Scientist: The target is a transporter from Variovorax, possibly just one domain of it: MNPDIQLRHDVFAQLNWDPAVNACDVDVCVENGVVTLRGEVADEAQRQAAERAARRTEGLTTLQNRLIVRDSAGLHTLTQRTA

The starting antibody Fv, numbered sequentially along each chain, is: VH: EVKLHQSGAELVNPGASVKISCKAPGYTFSIAIIEWVKQRPGHGLEWIGEIDIEDGETNYNEKFKDKATFTADTSSNTAYMQLSSLTSDDSAVYYCAKSYKPYWGQGTTVTVSS VL: DIELTQSPSSMYASLGERVTITCKASQDIGKMLNWFQQKPGKSPKTLIYHAKFLADGVPSRFSGSGSGQDYSLIISSLEFEDMGIYYCLQNKKRPFTFGGGTKLELK

Computed backbone of the complex, before any changes:
């Protein structure tokens, strides 16, 4: 099996197993052993939880966390900078 | 494939304590979450709780919080579960597990003499 | 605690038969439902995680489906090696809980 495909599957499994992580809108990309998390999560706690879960993957060496927090600038317009 | 290695079977007296070890080879132990599961014939599988090795945080099933204590030693890549005040209801096979991928221990049979 | 009710508790099936095992949760668990197979004297083996994703090394005849409170494990064409006990597990909310198990026996 292609090592990048296997690594992607293993990271995906860690994210979807961990109850601290809502991976519904998270995409896992792997190229040349570099794992990138993309998509959206509800808050910074979720973003950090996703990273910690992904790092539990055996064989992971390089991780780029590109997740966007859904309650950032878009949701901050709704909250009027009260965060 | 079994990648977690548990300590051997225990035959113990009522009221005693036992400490089960779970050795997890690999470089990810220091950031792992180790789950503990009990299996008795006729009672299925029960989640005892878990320990987050990175920060030592534990989560116990309320049913087991006065029975089980989790610890870990990162220098030896080993997690431990101590069971106290043993009764016949504690006779079971106990498993440790690490994540979804088949990283289950082989099980440790604890038999509490009647 | 979230209760999982597996059905049936036991069943007989013939080689090549399509087998369906169900797991009903007492509340919505958001697809945080996993399936395990256990053979006598062995540790449980993960088959399906997050309701529908096939774990590594698991044959493609296994599949999972469901959402909300209702989940199913399907074996499309039963093989002899599939005999054993199947458990569902929810890991949505602590304490994590298992279904009561389904014993699958050869007819």

Colleague: The structures and binding effects here are all computed, and none has been tested experimentally.

Scientist: Heavy-chain I33, in CDR-H1, rests against the target's R56. Does binding survive I33V intact?

Colleague: No, it is predicted to weaken, and the mutant has no reliable pose. Valine is a methyl group shorter and may reach R56 less well.

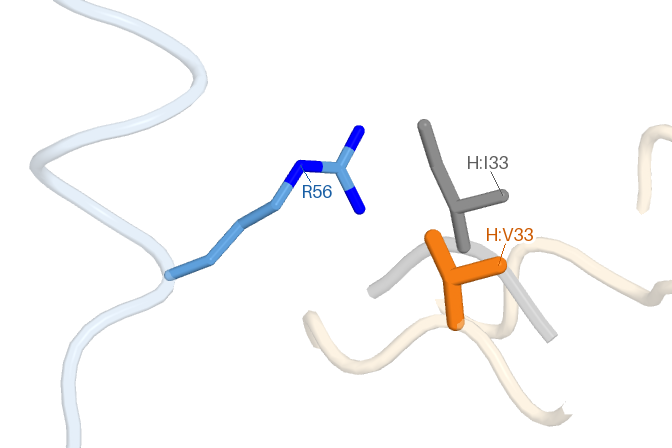
Heavy-chain I33V beside target R56, with the old side chain gray, the new one orange and the target blue. In every panel, a dashed line is a polar contact in that particular model; the discussion ignores those that don't recur across predictions.

Scientist: Heavy-chain Y100 lies against target A13 and W17, and light-chain N91 hydrogen-bonds to W17's backbone. Do Y100R and N91E make a better binder?

Colleague: No, a worse one in the model, with uncertain placement. Two new charges near a tryptophan may be costly, though either swap could be responsible.

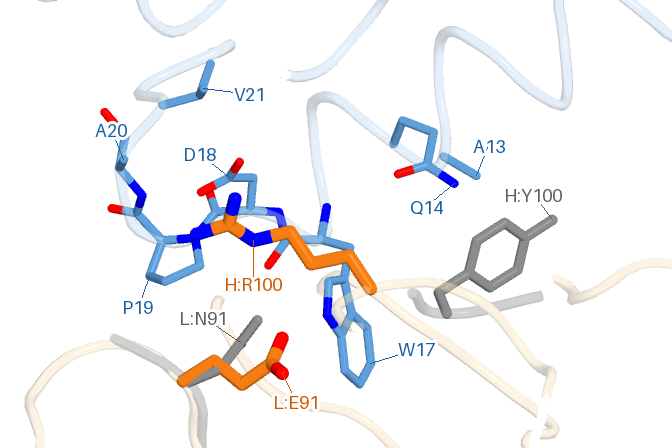
Heavy-chain Y100R and light-chain N91E, overlaid on the lead's pose near target W17 and P19.

Scientist: Heavy-chain A32 grazes target R56, while light-chain N34 contacts W17. Do A32V and N34Q improve binding, or are they a liability?

Colleague: A predicted liability, with no dependable pose. Both add bulk, so crowding is possible.

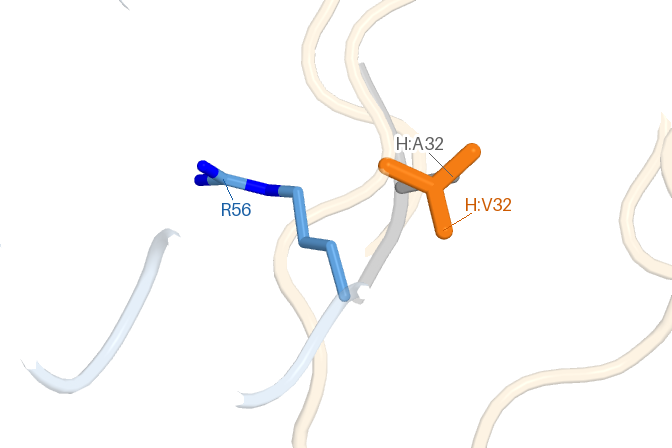
Heavy-chain A32V, overlaid on the lead's pose near target R56.

Scientist: In CDR-H3, heavy-chain S99 brushes target Q14 and W17, and Y103 leans on E58. Would S99Y with Y103R outcompete the current lead?

Colleague: No, it would be expected to lose. Arginine could in principle pair with E58, but no trustworthy pose emerges. The tyrosine may be too large for serine's place.

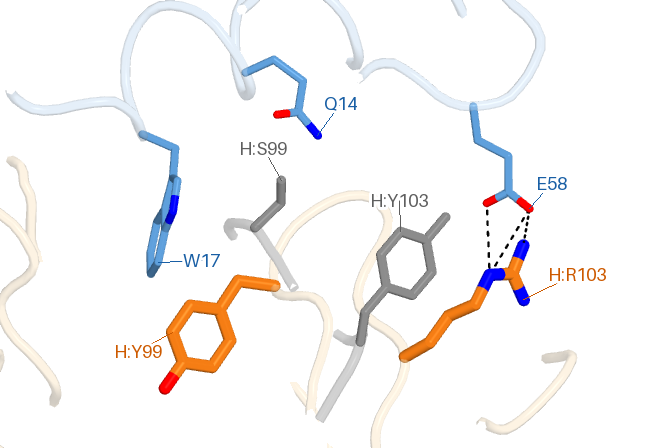
Heavy-chain S99Y and Y103R with target Q14, W17 and E58.

Scientist: Heavy-chain I31 touches target R55 and R56, its backbone hydrogen-bonding to R56. Light-chain D56 hydrogen-bonds to Q6 and sits near the like-charged D10. Does binding survive I31V and D56E?

Colleague: Yes, predicted binding is about the same, so the lead stays. V31 keeps both interactions with R56 but loses R55. E56 loses the Q6 bond and remains near D10. Those lost contacts apparently matter little.

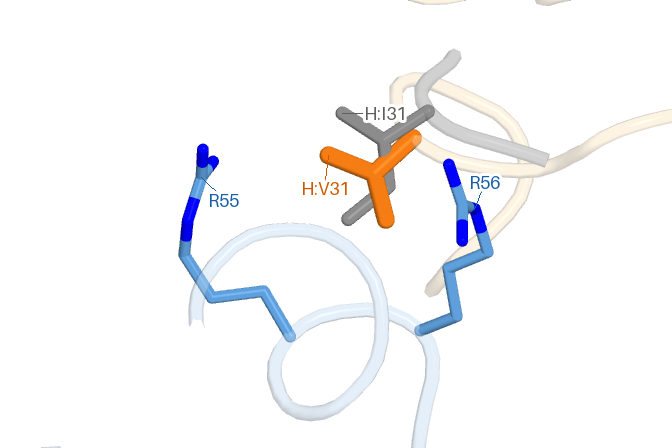
Heavy-chain I31V with target R55 and R56.

Scientist: Does heavy-chain Y100N alone, replacing the ring against target A13 and W17, make a better binder?

Colleague: No, the prediction is worse, and the docking is uncertain. A small amide probably cannot replace the ring's broad contact with that nonpolar patch.

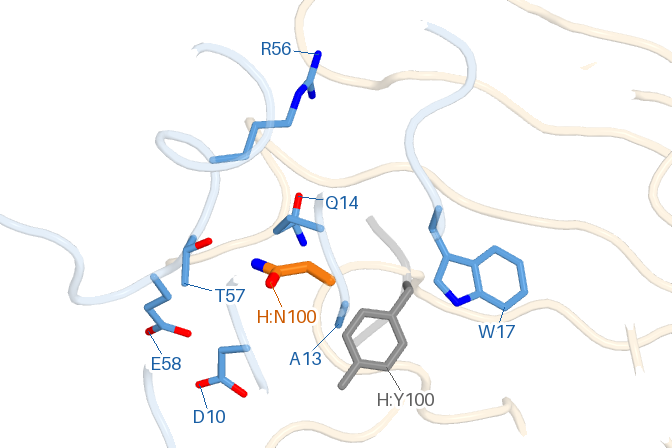
Heavy-chain Y100N amid target residues including A13 and W17.

Scientist: Light-chain M32 skims target N16 through P19, and F96 sits against P19. Are M32L and F96N an improvement or a liability?

Colleague: A computed liability, without a convincing pose. Losing the aromatic contact with proline could explain it, but this pair can't separate the swaps.

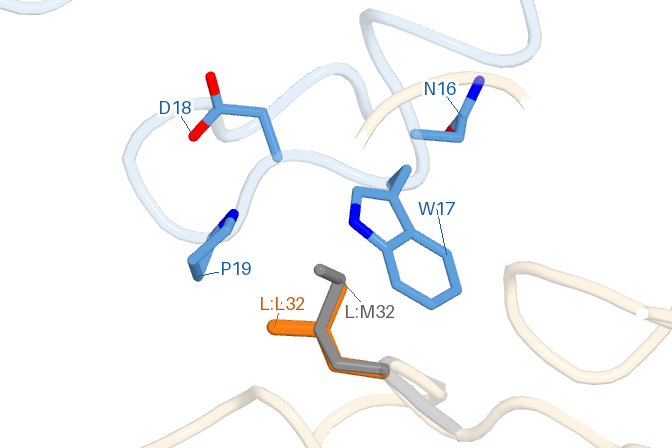
Light-chain M32L, overlaid on the lead's pose near target N16 through P19.

Scientist: Light-chain N91, in CDR-L3, bonds to the backbone of target W17. Would N91M outcompete the current lead?

Colleague: No, it would likely lose, and the model can't place it firmly. Methionine lacks the amide that makes that bond.

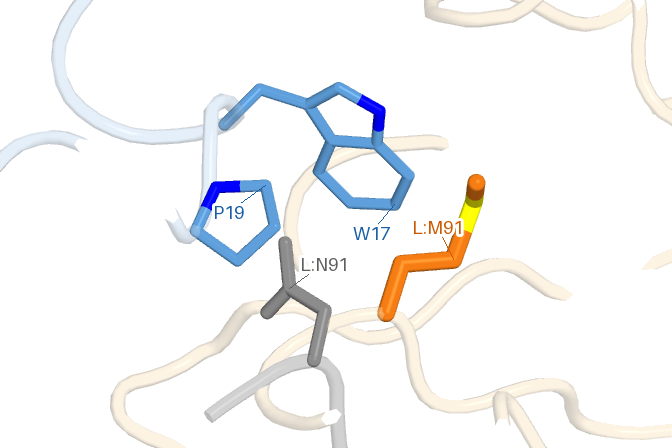
Light-chain N91M with target W17 and P19.

Scientist: Heavy-chain K98 forms a salt bridge with target E58, and Y100 covers A13 and W17. Does binding survive K98Y with Y100I?

Colleague: No, modeled binding weakens and the pose becomes doubtful. One swap removes a charge partner and the other an aromatic face, and either might be enough.

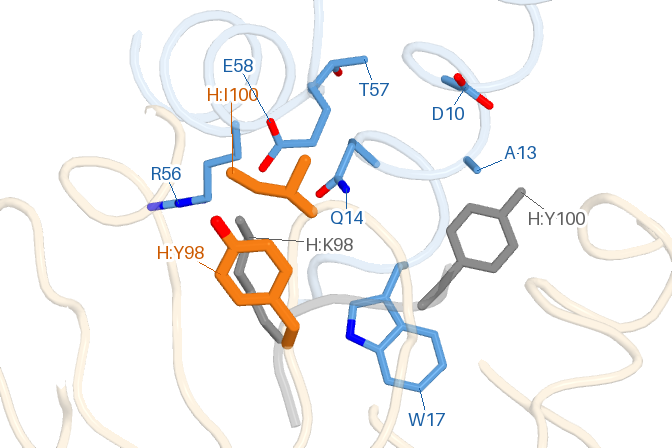
Heavy-chain K98Y and Y100I, overlaid on the lead's pose near target A13, W17 and E58.

Scientist: Does light-chain N91V, putting a compact residue where asparagine bonds to target W17, make a better binder?

Colleague: No, a worse one by prediction, with no settled pose. Valine's side chain can't hydrogen-bond either.

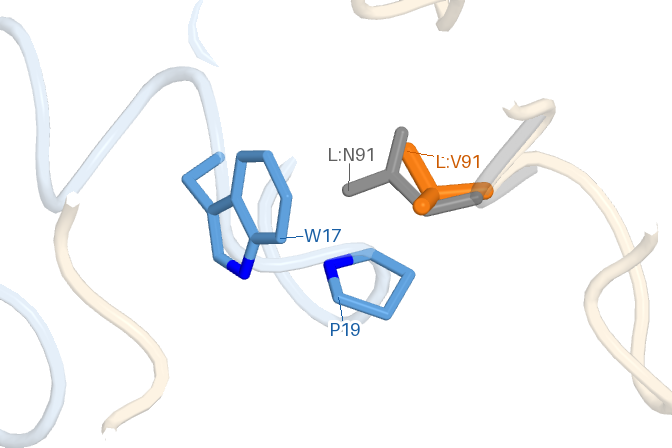
Light-chain N91V, overlaid on the lead's pose near target W17 and P19.

Scientist: At that same contact with W17's backbone, does light-chain N91I help or hurt?

Colleague: It is predicted to hurt, again without a reliable pose. Hydrophobic residues of different shapes all lose here, which suggests that the amide's hydrogen bond matters more than filling space.

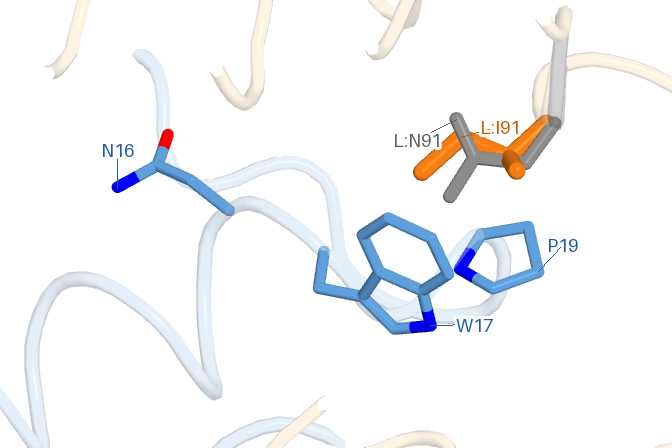
Light-chain N91I, overlaid on the lead's pose near target N16, W17 and P19.

Scientist: Light-chain F96 meets target P19. Would F96N by itself outcompete the current lead?

Colleague: No, it is expected to lose, and its placement is unclear. Aromatic rings stack well on proline, which may be what is missing. This swap could account for the earlier loss alongside M32L.

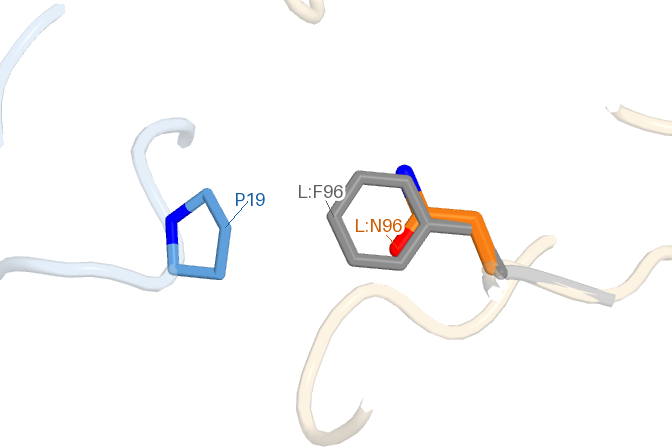
Light-chain F96N, overlaid on the lead's pose near target P19.

Scientist: Light-chain framework residue Y49 lies against target A13 and N16, and D56 bonds to Q6. Does binding survive Y49E with D56Q?

Colleague: No, it weakens in the model, leaving no credible pose. D56Q removes a negative charge near D10, but Y49E trades a ring for a charge against the helix, possibly the greater cost.

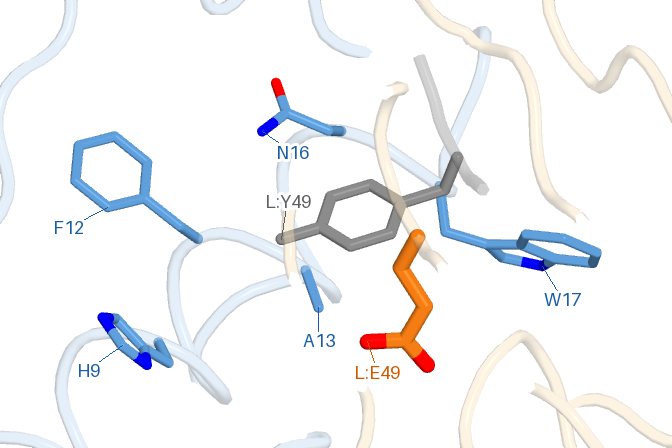
Light-chain Y49E with target residues including A13 and N16.

Scientist: Heavy-chain S99 lightly touches target Q14 and W17, and light-chain Y49 meets A13 and N16. Do S99T and Y49W make a better binder?

Colleague: No, a worse one is predicted, with an unresolved pose. Threonine's branch or tryptophan's larger ring might fit poorly.

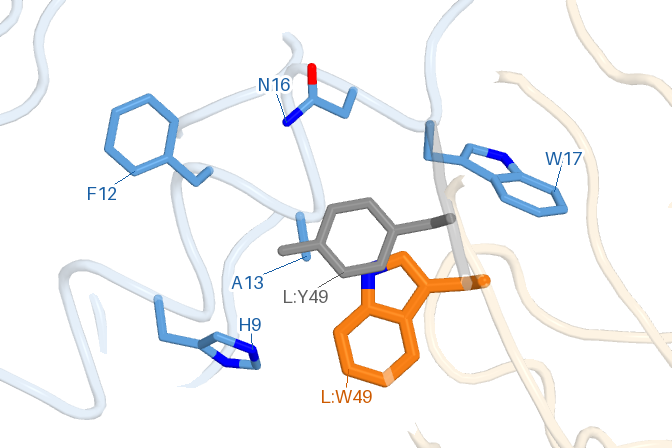
Light-chain Y49W with target residues including F12, A13 and N16.

Scientist: Light-chain Y49F keeps the ring that meets target A13 and N16, dropping only the hydroxyl. Improvement or liability?

Colleague: A predicted liability, with no firm pose. The contacts don't explain why, since that hydroxyl has no evident bond to the target.

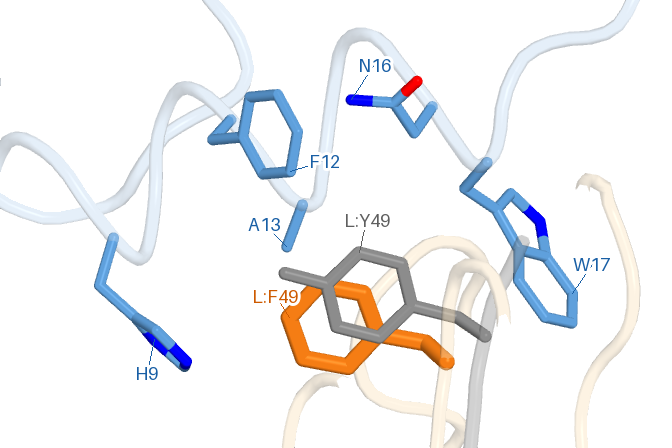
Light-chain Y49F with target residues including A13, N16 and W17.

Scientist: Heavy-chain P102, in CDR-H3, has no consistent contact with the target. Would P102Q outcompete the current lead?

Colleague: Yes, it is predicted to, and it becomes the lead. Q102 lies against target W17, although the bridge from heavy-chain D52 to R56 and the bond from light-chain D56 to Q6 disappear. The longer side chain probably helps enclose W17, and removing proline may also free the loop.

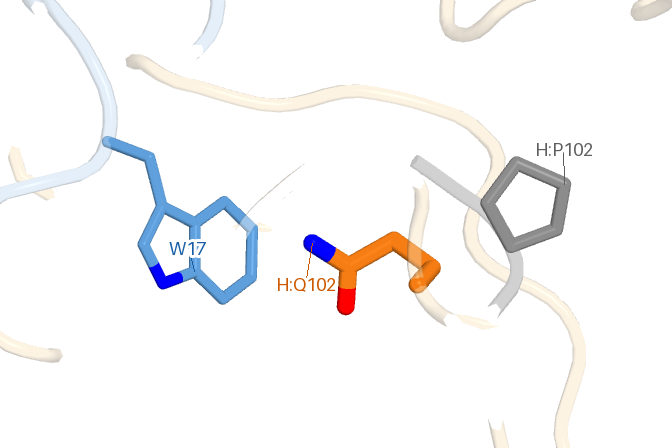
Heavy-chain P102Q beside target W17.

Scientist: In this lead, heavy-chain S99 brushes target Q14, W17 and R56, and light-chain M32 rests on P19. Does binding survive S99D with M32R?

Colleague: Yes, and predicted binding improves greatly, so both carry forward. D99 lies against R56 and forms a salt bridge with it. R32 keeps the P19 contact and hydrogen-bonds to V21's backbone. Elsewhere, heavy-chain I31 and E54 gain contacts with R52, and light-chain A55 with W17, while heavy-chain T28 loses E58 and I33 loses R56.

Aspartate plausibly supplies a charge that tyrosine and threonine lacked, and arginine can both cover the proline and reach the backbone beyond. Neither swap can take sole credit.

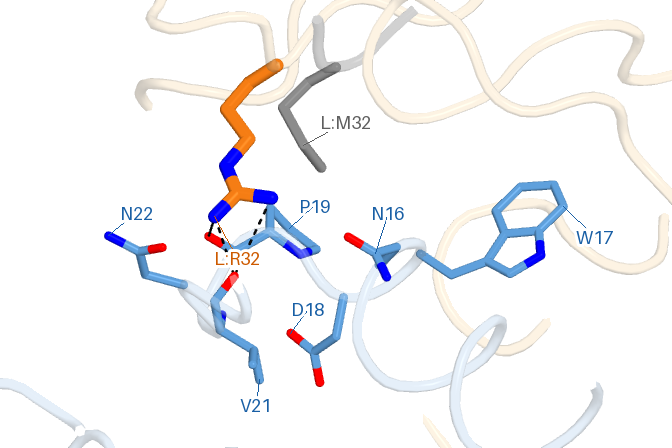
Light-chain M32R with target residues including P19 and V21.

Scientist: Heavy-chain I31 now makes backbone hydrogen bonds to target R52 and R56 and touches R55 and R56. Heavy-chain K101 only grazes W17. Do I31V and K101P make a better binder?

Colleague: Yes, by prediction they do, and both are kept. V31 retains those contacts, and P101 still only grazes W17. Heavy-chain Y27 and T28 gain hydrogen bonds to E58, while light-chain A55 loses W17 and N91 loses a contact with P19. Proline might steady CDR-H3, but the swapped residues' own contacts don't explain the gain.

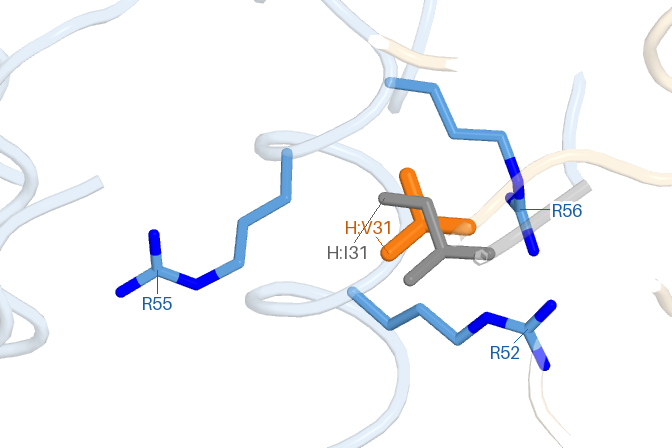
Heavy-chain I31V with target R52, R55 and R56.

Scientist: Which design is best overall?

Colleague: That one, with heavy-chain I31V, S99D, K101P and P102Q plus light-chain M32R. Its modeled interface is confident, and it is predicted to bind far better than the start. Its sequence is: VH: EVKLHQSGAELVNPGASVKISCKAPGYTFSVAIIEWVKQRPGHGLEWIGEIDIEDGETNYNEKFKDKATFTADTSSNTAYMQLSSLTSDDSAVYYCAKDYPQYWGQGTTVTVSS VL: DIELTQSPSSMYASLGERVTITCKASQDIGKRLNWFQQKPGKSPKTLIYHAKFLADGVPSRFSGSGSGQDYSLIISSLEFEDMGIYYCLQNKKRPFTFGGGTKLELK

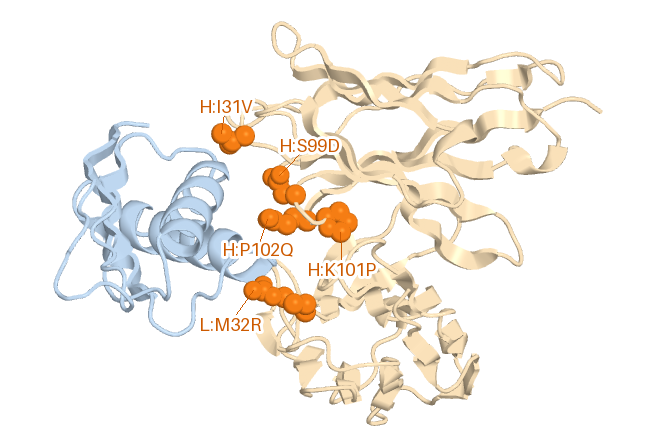
The final complex, with the target pale blue, the binder pale orange and the changed side chains as orange spheres.

Scientist: What does this target want from a binder?

Colleague: The predictions favor enclosing target W17 with rings and neutral polar side chains: heavy-chain Y100 and Q102, and light-chain N34, T46 and Y49, with N91 bonding to its backbone. Light-chain Y49, H50 and F53 cover the helix at F12, A13 and N16. Light-chain R32 lies across P19 and bonds to the backbones of N16, D18 and V21.

The target's arginines suit acidic partners, with heavy-chain D99 at R56, and D52 and E54 at R52. Heavy-chain Y27, T28 and V31 add hydrogen bonds to E58, R52 and R56, largely through their backbones.

Judging by single swaps in the starting design, the predictions disfavor hydrophobic residues at light-chain 91, asparagine in place of heavy-chain Y100 or light-chain F96, and even small trims to heavy-chain I33 or light-chain Y49. The gains come from changing residues with few or no contacts while keeping the established partners of W17.